Shaping a minibinder against corrinoid adenosyltransferase

The site considered here on corrinoid adenosyltransferase poses a mixed chemical problem. Its loops offer hydrophobic side chains and backbone groups, while the adjoining helices carry positive and negative charges close together. A binder has to cover nonpolar surface while compensating any polar groups that it separates from water.

The target sequence is: MRIYTRSGDKGKTSLIYGTRVAKNDVRVEAYGTCDEANSLIGLAVSHLSKSDWPESDRFLAGMHRIQTILFHVGAELATPKEKEVTWKLTDDHINELETQIDEWDEQLPALKNFILPSGTPAAAGLHAARTVVRRAERLAVALQDELPNERVISYLNRLSDFLFVAARYANLKTGGEELPLKADV

The starting binder, a helical protein of 70 residues, is: MSARDRRIRRALERLLAAFRYQGNDDDADIAEEALESGDPEKFRRALRYVRKKYGEFEYVQELQKEIERQ

Folding the sequences together gives this model.
């Protein structure tokens, strides 16, 4: 019995999808990656309630707003260049992320090491979403010449920073432990 | 290149990995550019940058100990 080996077939399949088909594939991947990140945010926050700490209701409302914006970002990535989008990402959307990062940073203890994605299920889930947002950003960069609004790349870049700080904040507020990256093992 | 410069290069390789892992891409780019140059002076410059910004990190302190031990 022999299982076929597909040595070389991978490169041929890629060539069959040429530049134009590859761009369409990248759009599908970009949209799906934003959807995946959004789902992970939803999974992470499903471990939280409005009463877990005094500001948890505000935290959850902020995540809902982020999820709504991320849906629109994904839709914009999937929209052909020649089509008009009805919702547009603005500098204020990016500034909102930065403001929230700064507010949480003031409450968080200074890092004393690189940290692993760890802690409570909510925090770990936010770190998972962060890594997927980083993948979405790479896909958006691949679409850069096709994007009507280059703010999408800035937003995804900032959102990954936001999710890092959000995960740290969630751990602080719910008693999760941040595990350090060890130099030696 | 000196033995110390080789230890700095290795420390930068480990720092590059840690930066990419945590998403500190600007810092990773600095380390990577120095490493790709092969220039010991650029290794030392990149290490000074990292120590200025991350000198309080235990990971960085441990790597510095390895550089000085040998």
């Amino acid at each position: 019995m022999r299982i076929y080996t597909r040595s070389g077939d991978k490169g041929k399949t890629s060539l069959i999808y040429g530049t134009r088909v590859a761009k369409n594939d990248v759009r599908v991947e970009a949209y799906g990656t934003c959807d995946e990140a959004n789902s992970l945010i939803g999974l992470a926050v499903s471990h939280l309630s409005k009463s877990d700490w005094p500001e948890s209701d505000r935290f959850l409302a902020g995540m809902h707003r982020i999820q709504t914006i991320l849906f629109h970002v994904g839709a914009e990535l999937a929209t052909p260049k020649e089509k008009e989008v009805t919702w547009k990402l603005t500098d204020d959307h990016i500034n909102e992320l930065e403001t929230q990062i700064d507010e949480w940073d003031e409450q968080l203890p200074a890092l004393k090491n690189f940290i692993l994605p760890s802690g409570t299920p909510a925090a770990a889930g936010l770190h998972a979403a962060r890594t997927v947002v980083r993948r979405a950003e790479r896909l958006a960069v691949a679409l850069q010449d096709e994007l009507p609004n280059e703010r999408v790349i800035s937003y995804l870049n900032r959102l990954s920073d936001f999710l890092f700080v959000a995960a740290r904040y969630a751990n602080l507020k719910t008693g999760g432990e941040e595990l350090p990256l060890k130099a030696d093992v | 290149m000196s033995a110390r410069d080789r230890r700095i290069r290795r420390a930068l390789e480990r720092l590059l990995a840690a930066f990419r892992y945590q998403g500190n891409d600007d810092d990773a780019d600095i380390a990577e550019e120095a490493l790709e140059s092969g220039d010991p002076e650029k290794f030392r410059r990149a290490l000074r940058y990292v120590r200025k910004k991350y000198g309080e990190f235990e990971y960085v302190q441990e790597l510095q100990k390895e550089i000085e031990r040998q």

All structures and outcomes here are computed estimates of how well the interface forms, and none has been tested by experiment. Each step makes one or more substitutions in the reference, meaning the best design so far, and is compared with it. Residues numbered up to 70 belong to the binder, and all the target residues discussed have numbers above 100.

Step 1 makes A18L in the binder's first helix, where alanine rests against the target's F114. The result is a predicted loss. The variant cannot be placed reliably on the target, so its contacts are unknown, but leucine may need more room than this position offers. A18 stays.

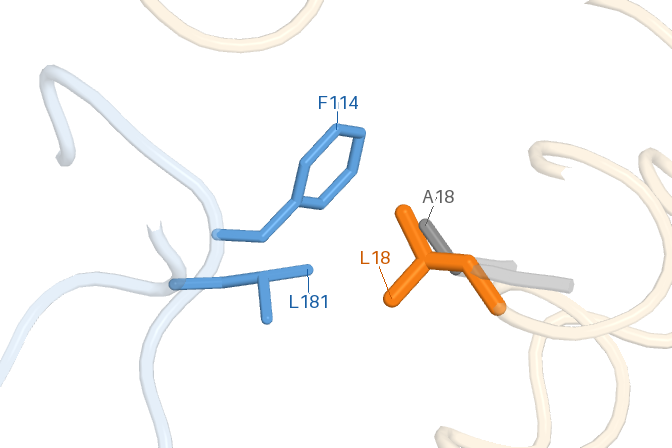
A18L near target F114 and L181, with the old side chain in gray, the new one in orange and target residues in blue. Here and below, any dashes link polar atoms that lie close in one sampled model; the text goes by what most predictions agree on, which may be fewer bonds.

Step 2 combines Q22N, R51E, E56D and Y59E. Q22 touches F114 and F164 and hydrogen-bonds to the I115 backbone, R51 has no lasting contact, and E56 forms a salt bridge with K112. Y59 lies against F114, L181, K182 and A183, with its backbone bonded to N113. The calculation disfavors the set. No dependable binding arrangement emerges, and although losing the tyrosine ring is a plausible cause, no substitution can be singled out.

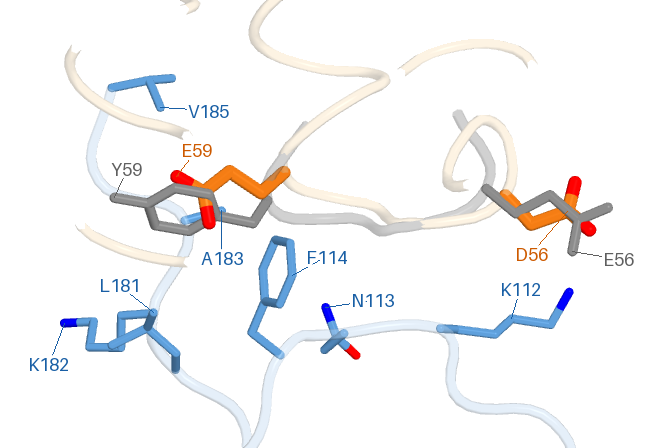
Y59E and E56D with target residues including K112, F114 and L181.

Step 3 introduces F19L, R20S, G23N and R51E. F19 contacts F114, R20 and the loop residue G23 only graze R134, and R51 has no regular partner on the target. The modelled interaction gets stronger, and all four enter the reference.

L19 still meets F114, the S20 backbone bonds to R134, and E51 remains uninvolved. N23 hydrogen-bonds to R130, R134, S160 and D161 and leans on F164 and both arginines. Elsewhere, Y54 reaches F114 and E58 loses a backbone bond to K112. An amide both donates and accepts hydrogen bonds, which probably suits this patch of mixed charge, though the gain belongs to the whole set.

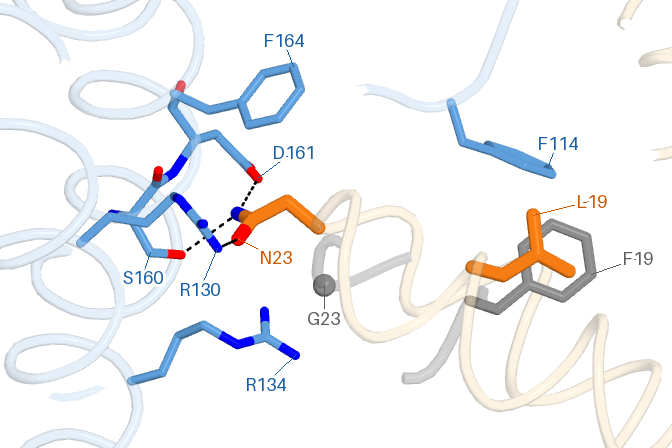
G23N and F19L with target F114, R130, R134, S160, D161 and F164.

Step 4 tries Q22N alone. This first-helix glutamine now contacts F114, I115 and F164 and bonds to the I115 backbone. Computed binding goes up, so N22 is carried forward. The shorter amide keeps the backbone bond and both phenylalanine contacts, while R134 leaves N23 and gains a further hydrogen bond from S20. Shortening the side chain may let the end of the helix settle more comfortably. The same substitution appeared in step 2, so a losing set can conceal a useful change.

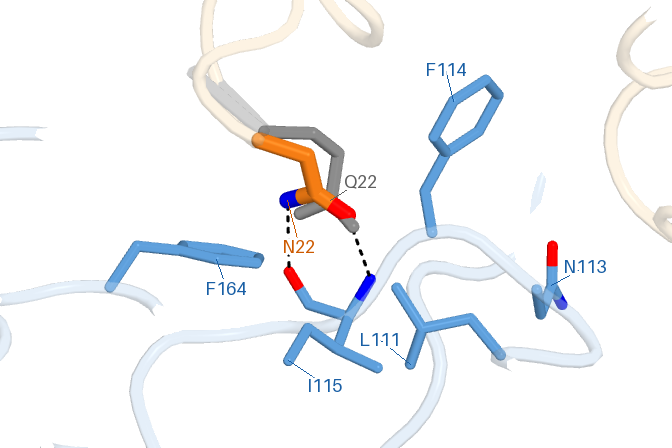
Q22N among target L111, N113, F114, I115 and F164.

Step 5 makes N24F, R45E, Y54F and Y59D. N24 brushes F114, R45 has no stable contact, Y54 rests on F114, and Y59 spans F114 and L181 to A183. Together they bring a predicted loss. F24 gains packing against F114, but F54 nearly loses it, and D59 contacts only N113 and F114. E62 also leaves A183. New contacts from L15 and E58 apparently cannot offset withdrawal from the L181 loop.

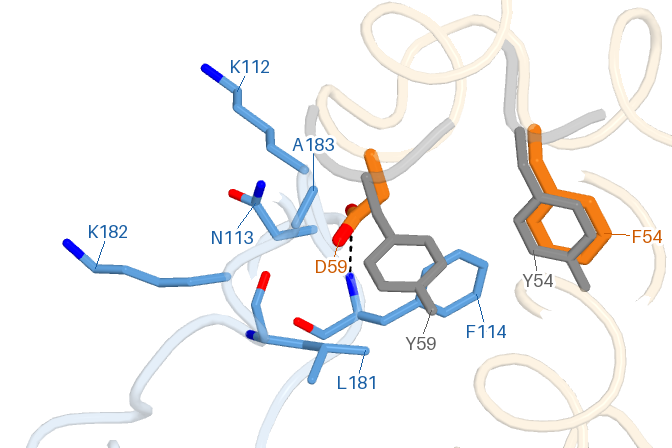
Y59D and Y54F beside target K112 to F114 and L181 to A183.

Step 6 pairs N22E with N23Y, replacing the amides that bond to the I115 backbone and to R130, S160 and D161. Computed binding goes down sharply. There is no trustworthy bound structure to inspect, but a new charge beside the phenylalanines and a bulky ring in the polar patch could each be disruptive.

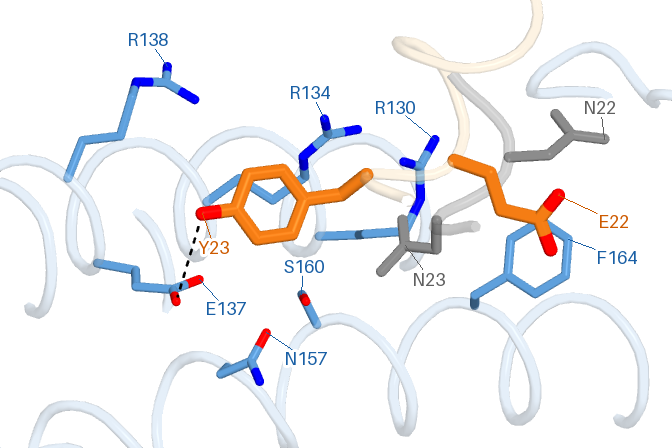
N23Y and N22E with target residues including R130, R134, S160 and F164.

Step 7 tests D25Y in the second helix, where aspartate forms a salt bridge with R134. The modelled interaction gets weaker. Tyrosine lies against R134 and hydrogen-bonds to it, but the charge pairing is gone, and S20 loses a bond to the same arginine. A neutral contact seems a poor replacement for a negative charge here.

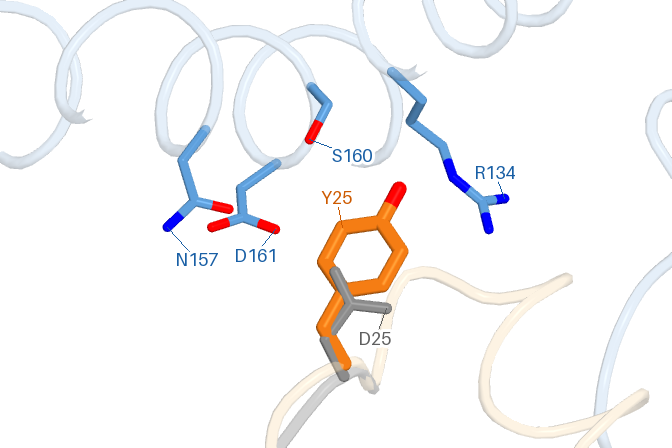
D25Y near target R134, N157, S160 and D161.

Step 8 joins N23D and F57Y. N23 bonds to R130, S160 and D161, while F57, in a binder loop, covers L111 through F114. This pair is disfavored by the calculation. Y57 keeps the same partners. D23 forms salt bridges with R130 and R134, but gives up the bonds to S160 and D161 and sits near the negative charge of D161. That repulsion and the missing donor probably outweigh the new bridges, although the substitutions are not separated.

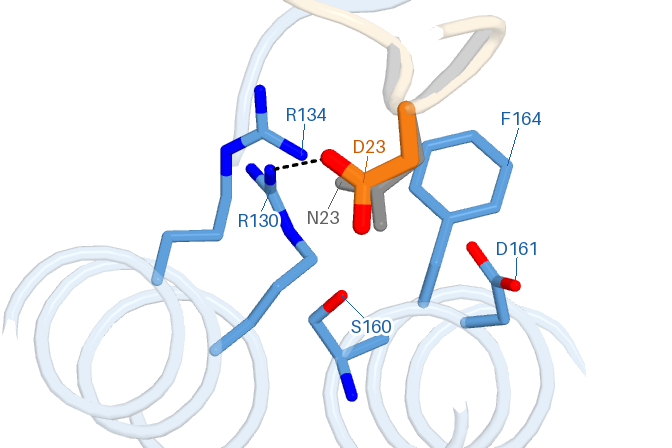
N23D among target R130, R134, S160, D161 and F164.

Step 9 brings Y21G, N24Y, E36R and Y59E. Y21 contacts L116 and P117 and bonds through its backbone to R130. N24 skims F114, E36 has no consistent partner, and Y59 bridges the F114 and L181 loops. Computed binding falls. G21 keeps the backbone bond and Y24 meets F114, while E59 retains F114, L181 and A183 but loses N113 and K182. On this evidence, removing either tyrosine could be responsible.

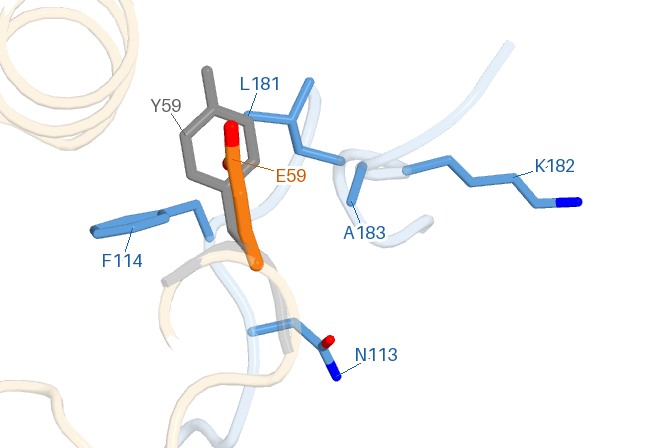
Y59E with target N113, F114, L181, K182 and A183.

Step 10 applies S20R and N23G, restoring the starting residues. S20 currently bonds to R134, and N23 to R130, S160 and D161. The predicted loss is large, and the binder has no well-defined position on the target. This suggests that the reference depends heavily on these polar contacts, without showing how the two positions share the work.

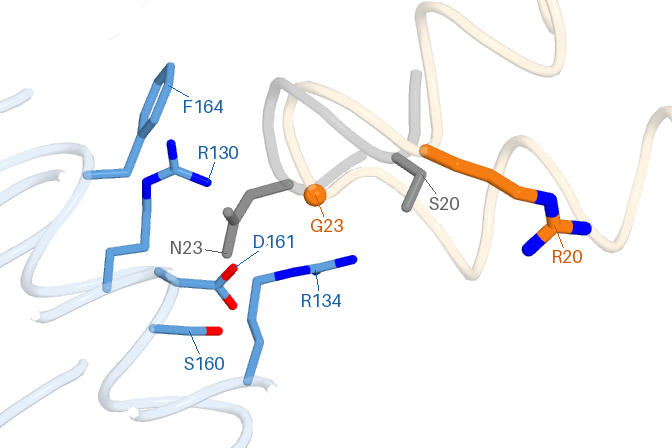
N23G and S20R with target R130, R134, S160, D161 and F164.

Step 11 combines Y21G with K52E. Y21 lies on L116 and P117, its backbone bonded to R130, whereas K52 in the third helix makes no sustained contact. The calculation favors the pair, which becomes part of the reference. G21 only grazes R130 and F164, and E52 finds no partner, so the contacts do not explain the gain. The ring at position 21 appears dispensable, which shifts suspicion in step 9 toward the other substitutions.

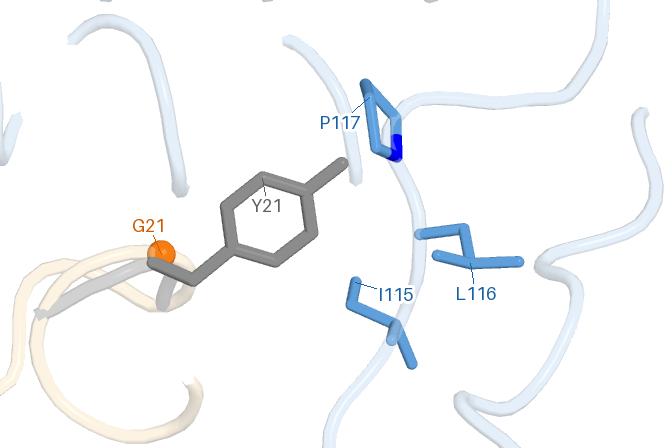
Y21G beside target I115, L116 and P117.

Step 12 makes D25T, E56H, E58A and Y59A. D25 pairs with R134, both glutamates lightly touch K112, and Y59 covers F114 and the L181 loop. The modelled interaction weakens. T25, H56 and A58 make only glancing contacts, and A59 keeps just the backbone bond to N113. Losing the salt bridge and the aromatic packing is the likely cost.

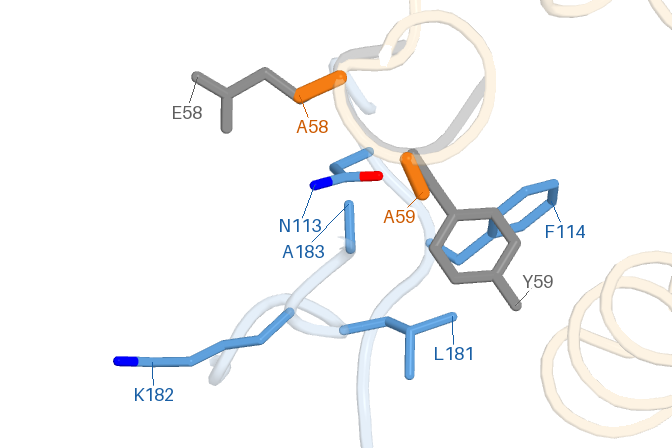
Y59A and E58A near target N113, F114 and L181 to A183.

Step 13 introduces R9Q, N24F, I30V and Y59Q. R9 and I30 have no persistent target contacts, N24 is at the edge of F114, and Y59 spans the two target loops. The outcome is a predicted loss. Yet F24 contacts L111 and F114, and Q59 keeps most of the tyrosine's partners while bonding to the F114 and L181 backbones. The contacts give no clear explanation, though a flexible amide may cover nonpolar surface less well than a ring.

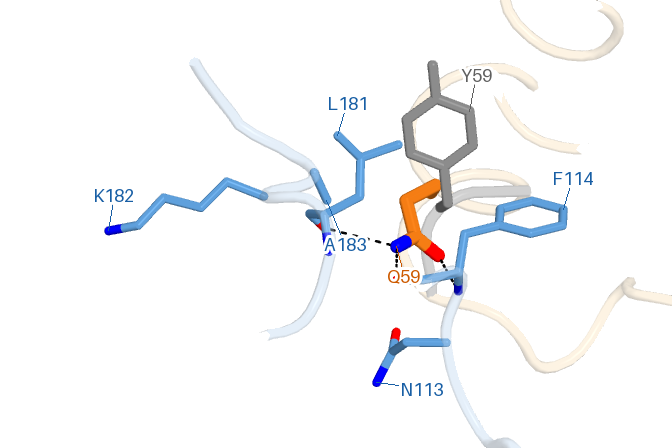
Y59Q with target N113, F114, L181, K182 and A183.

Step 14 pairs D25Q with Y54I, changing the salt-bridge partner of R134 and a third-helix contact with F114. Computed binding goes down. I54 still touches F114, as L15 now does, while Q25 offers R134 only a neutral hydrogen bond. As in step 7, the missing charge is a reasonable suspect.

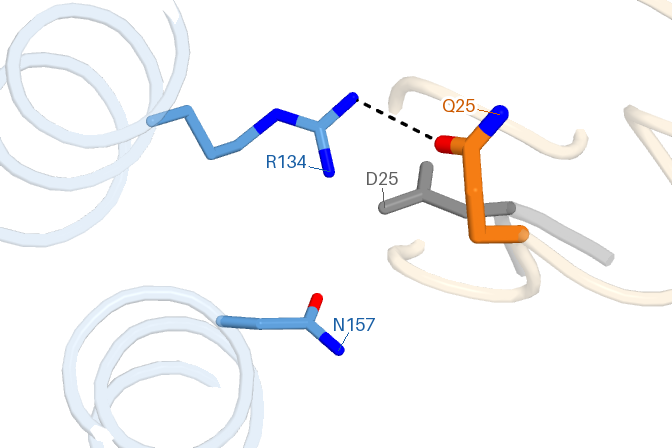
D25Q near target R134 and N157.

Step 15 combines N23K, D25T, Y54H and E58L. N23 and D25 engage the charged patch, Y54 meets F114, and E58 brushes K112 and N113. The set is strongly disfavored by the calculation, and no convincing complex results. Placing lysine near two target arginines while removing an aspartate probably creates repulsion, although the other substitutions may contribute.

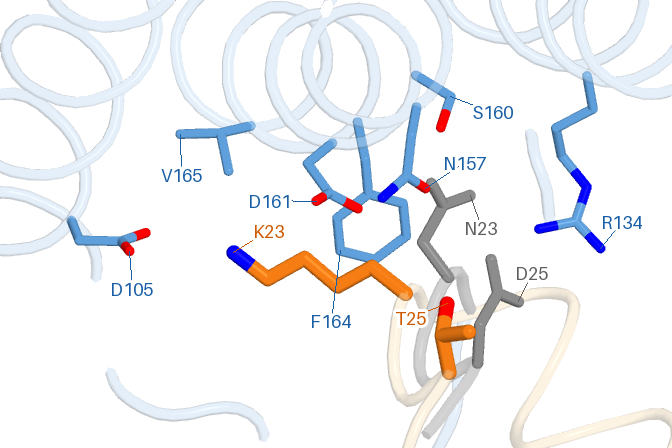
N23K and D25T with target residues including R134, S160, D161 and F164.

Step 16 tests E66Y in the fourth helix. This glutamate lies near the target's D184 in the starting design but has no regular contact in the reference. Predicted binding is essentially unchanged. Tyrosine finds no partner either, suggesting that the position is outside the working interface, and E66 stays.

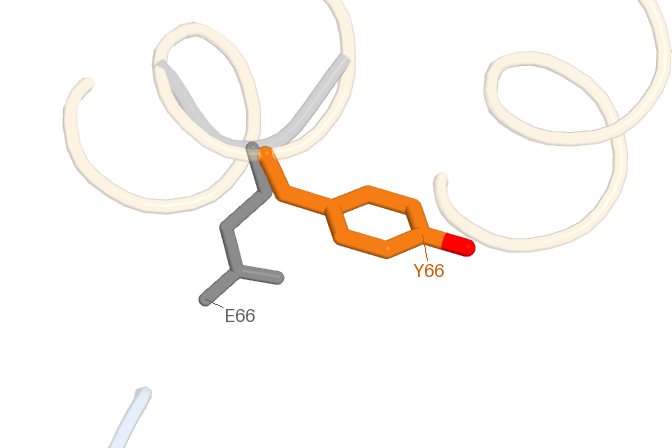
E66Y, with no target residue close enough to be drawn.

Step 17 makes A18W, at the alanine that rests against F114. The modelled interaction gets much weaker. Tryptophan reaches F114, L116 and L181, and L15 also meets F114, but the binder's R14 loses its hydrogen bond to the A183 backbone. Taken with A18L, this suggests that bulk here disturbs the seating of the helix, even when it touches more of the target.

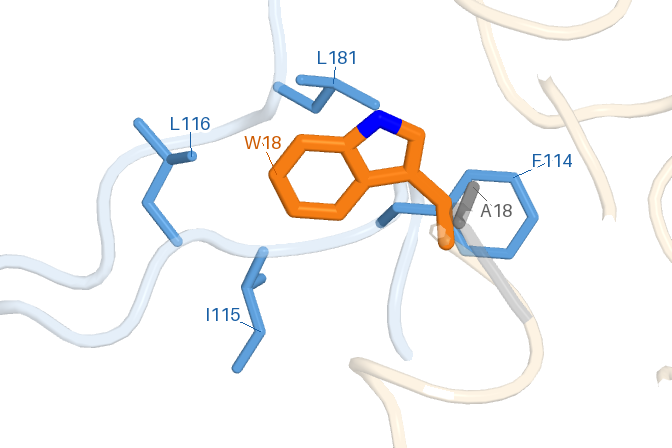
A18W among target F114, I115, L116 and L181.

Step 18 tries N24R, at a loop position that only skims F114. Computed binding holds about level, and the reference keeps N24. Arginine merely brushes L111, so neither side chain seems to contribute much.

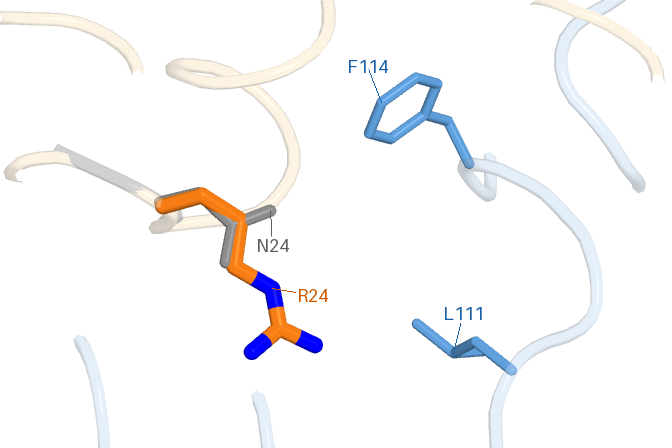
N24R near target L111 and F114.

The best design overall comes from step 11. It carries F19L, R20S, Y21G, Q22N, G23N, R51E and K52E, and shows a large predicted gain over the start, with a confidently modelled interface.

Its sequence is: MSARDRRIRRALERLLAALSGNNNDDDADIAEEALESGDPEKFRRALRYVEEKYGEFEYVQELQKEIERQ

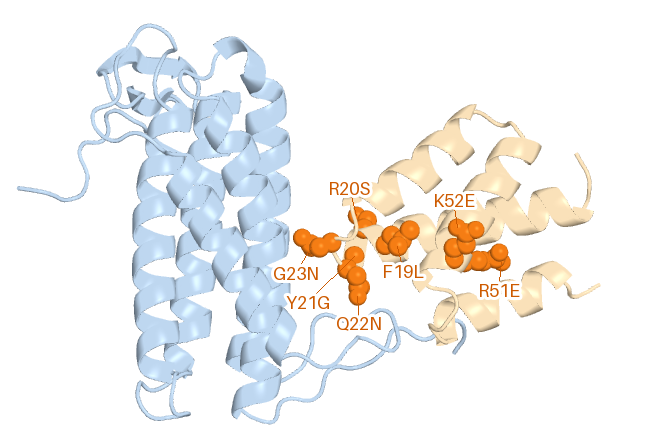
The final complex, with the target in pale blue, the binder in pale orange and side chains that differ from the start as orange spheres.

The predictions favor a binder that surrounds the target's F114, here with A18, L19, N22, Y54, F57 and Y59. Position 18 is best kept small. Tyrosine at 59 links this cluster to the L181 loop, where R14 and E62 also engage A183. Every set that replaces Y59 brings a predicted loss, although none tests it alone.

On the polar side, the predictions favor a short amide at 22 for the I115 backbone, asparagine at 23 for R130, S160 and D161, and serine at 20 with a negative charge at 25 for R134. They argue against enlarging 18 or neutralizing 25 and, less directly, against charge or bulk at 23. Position 21 can do without a side chain, while the single substitutions tried at 24 and 66 make little computed difference.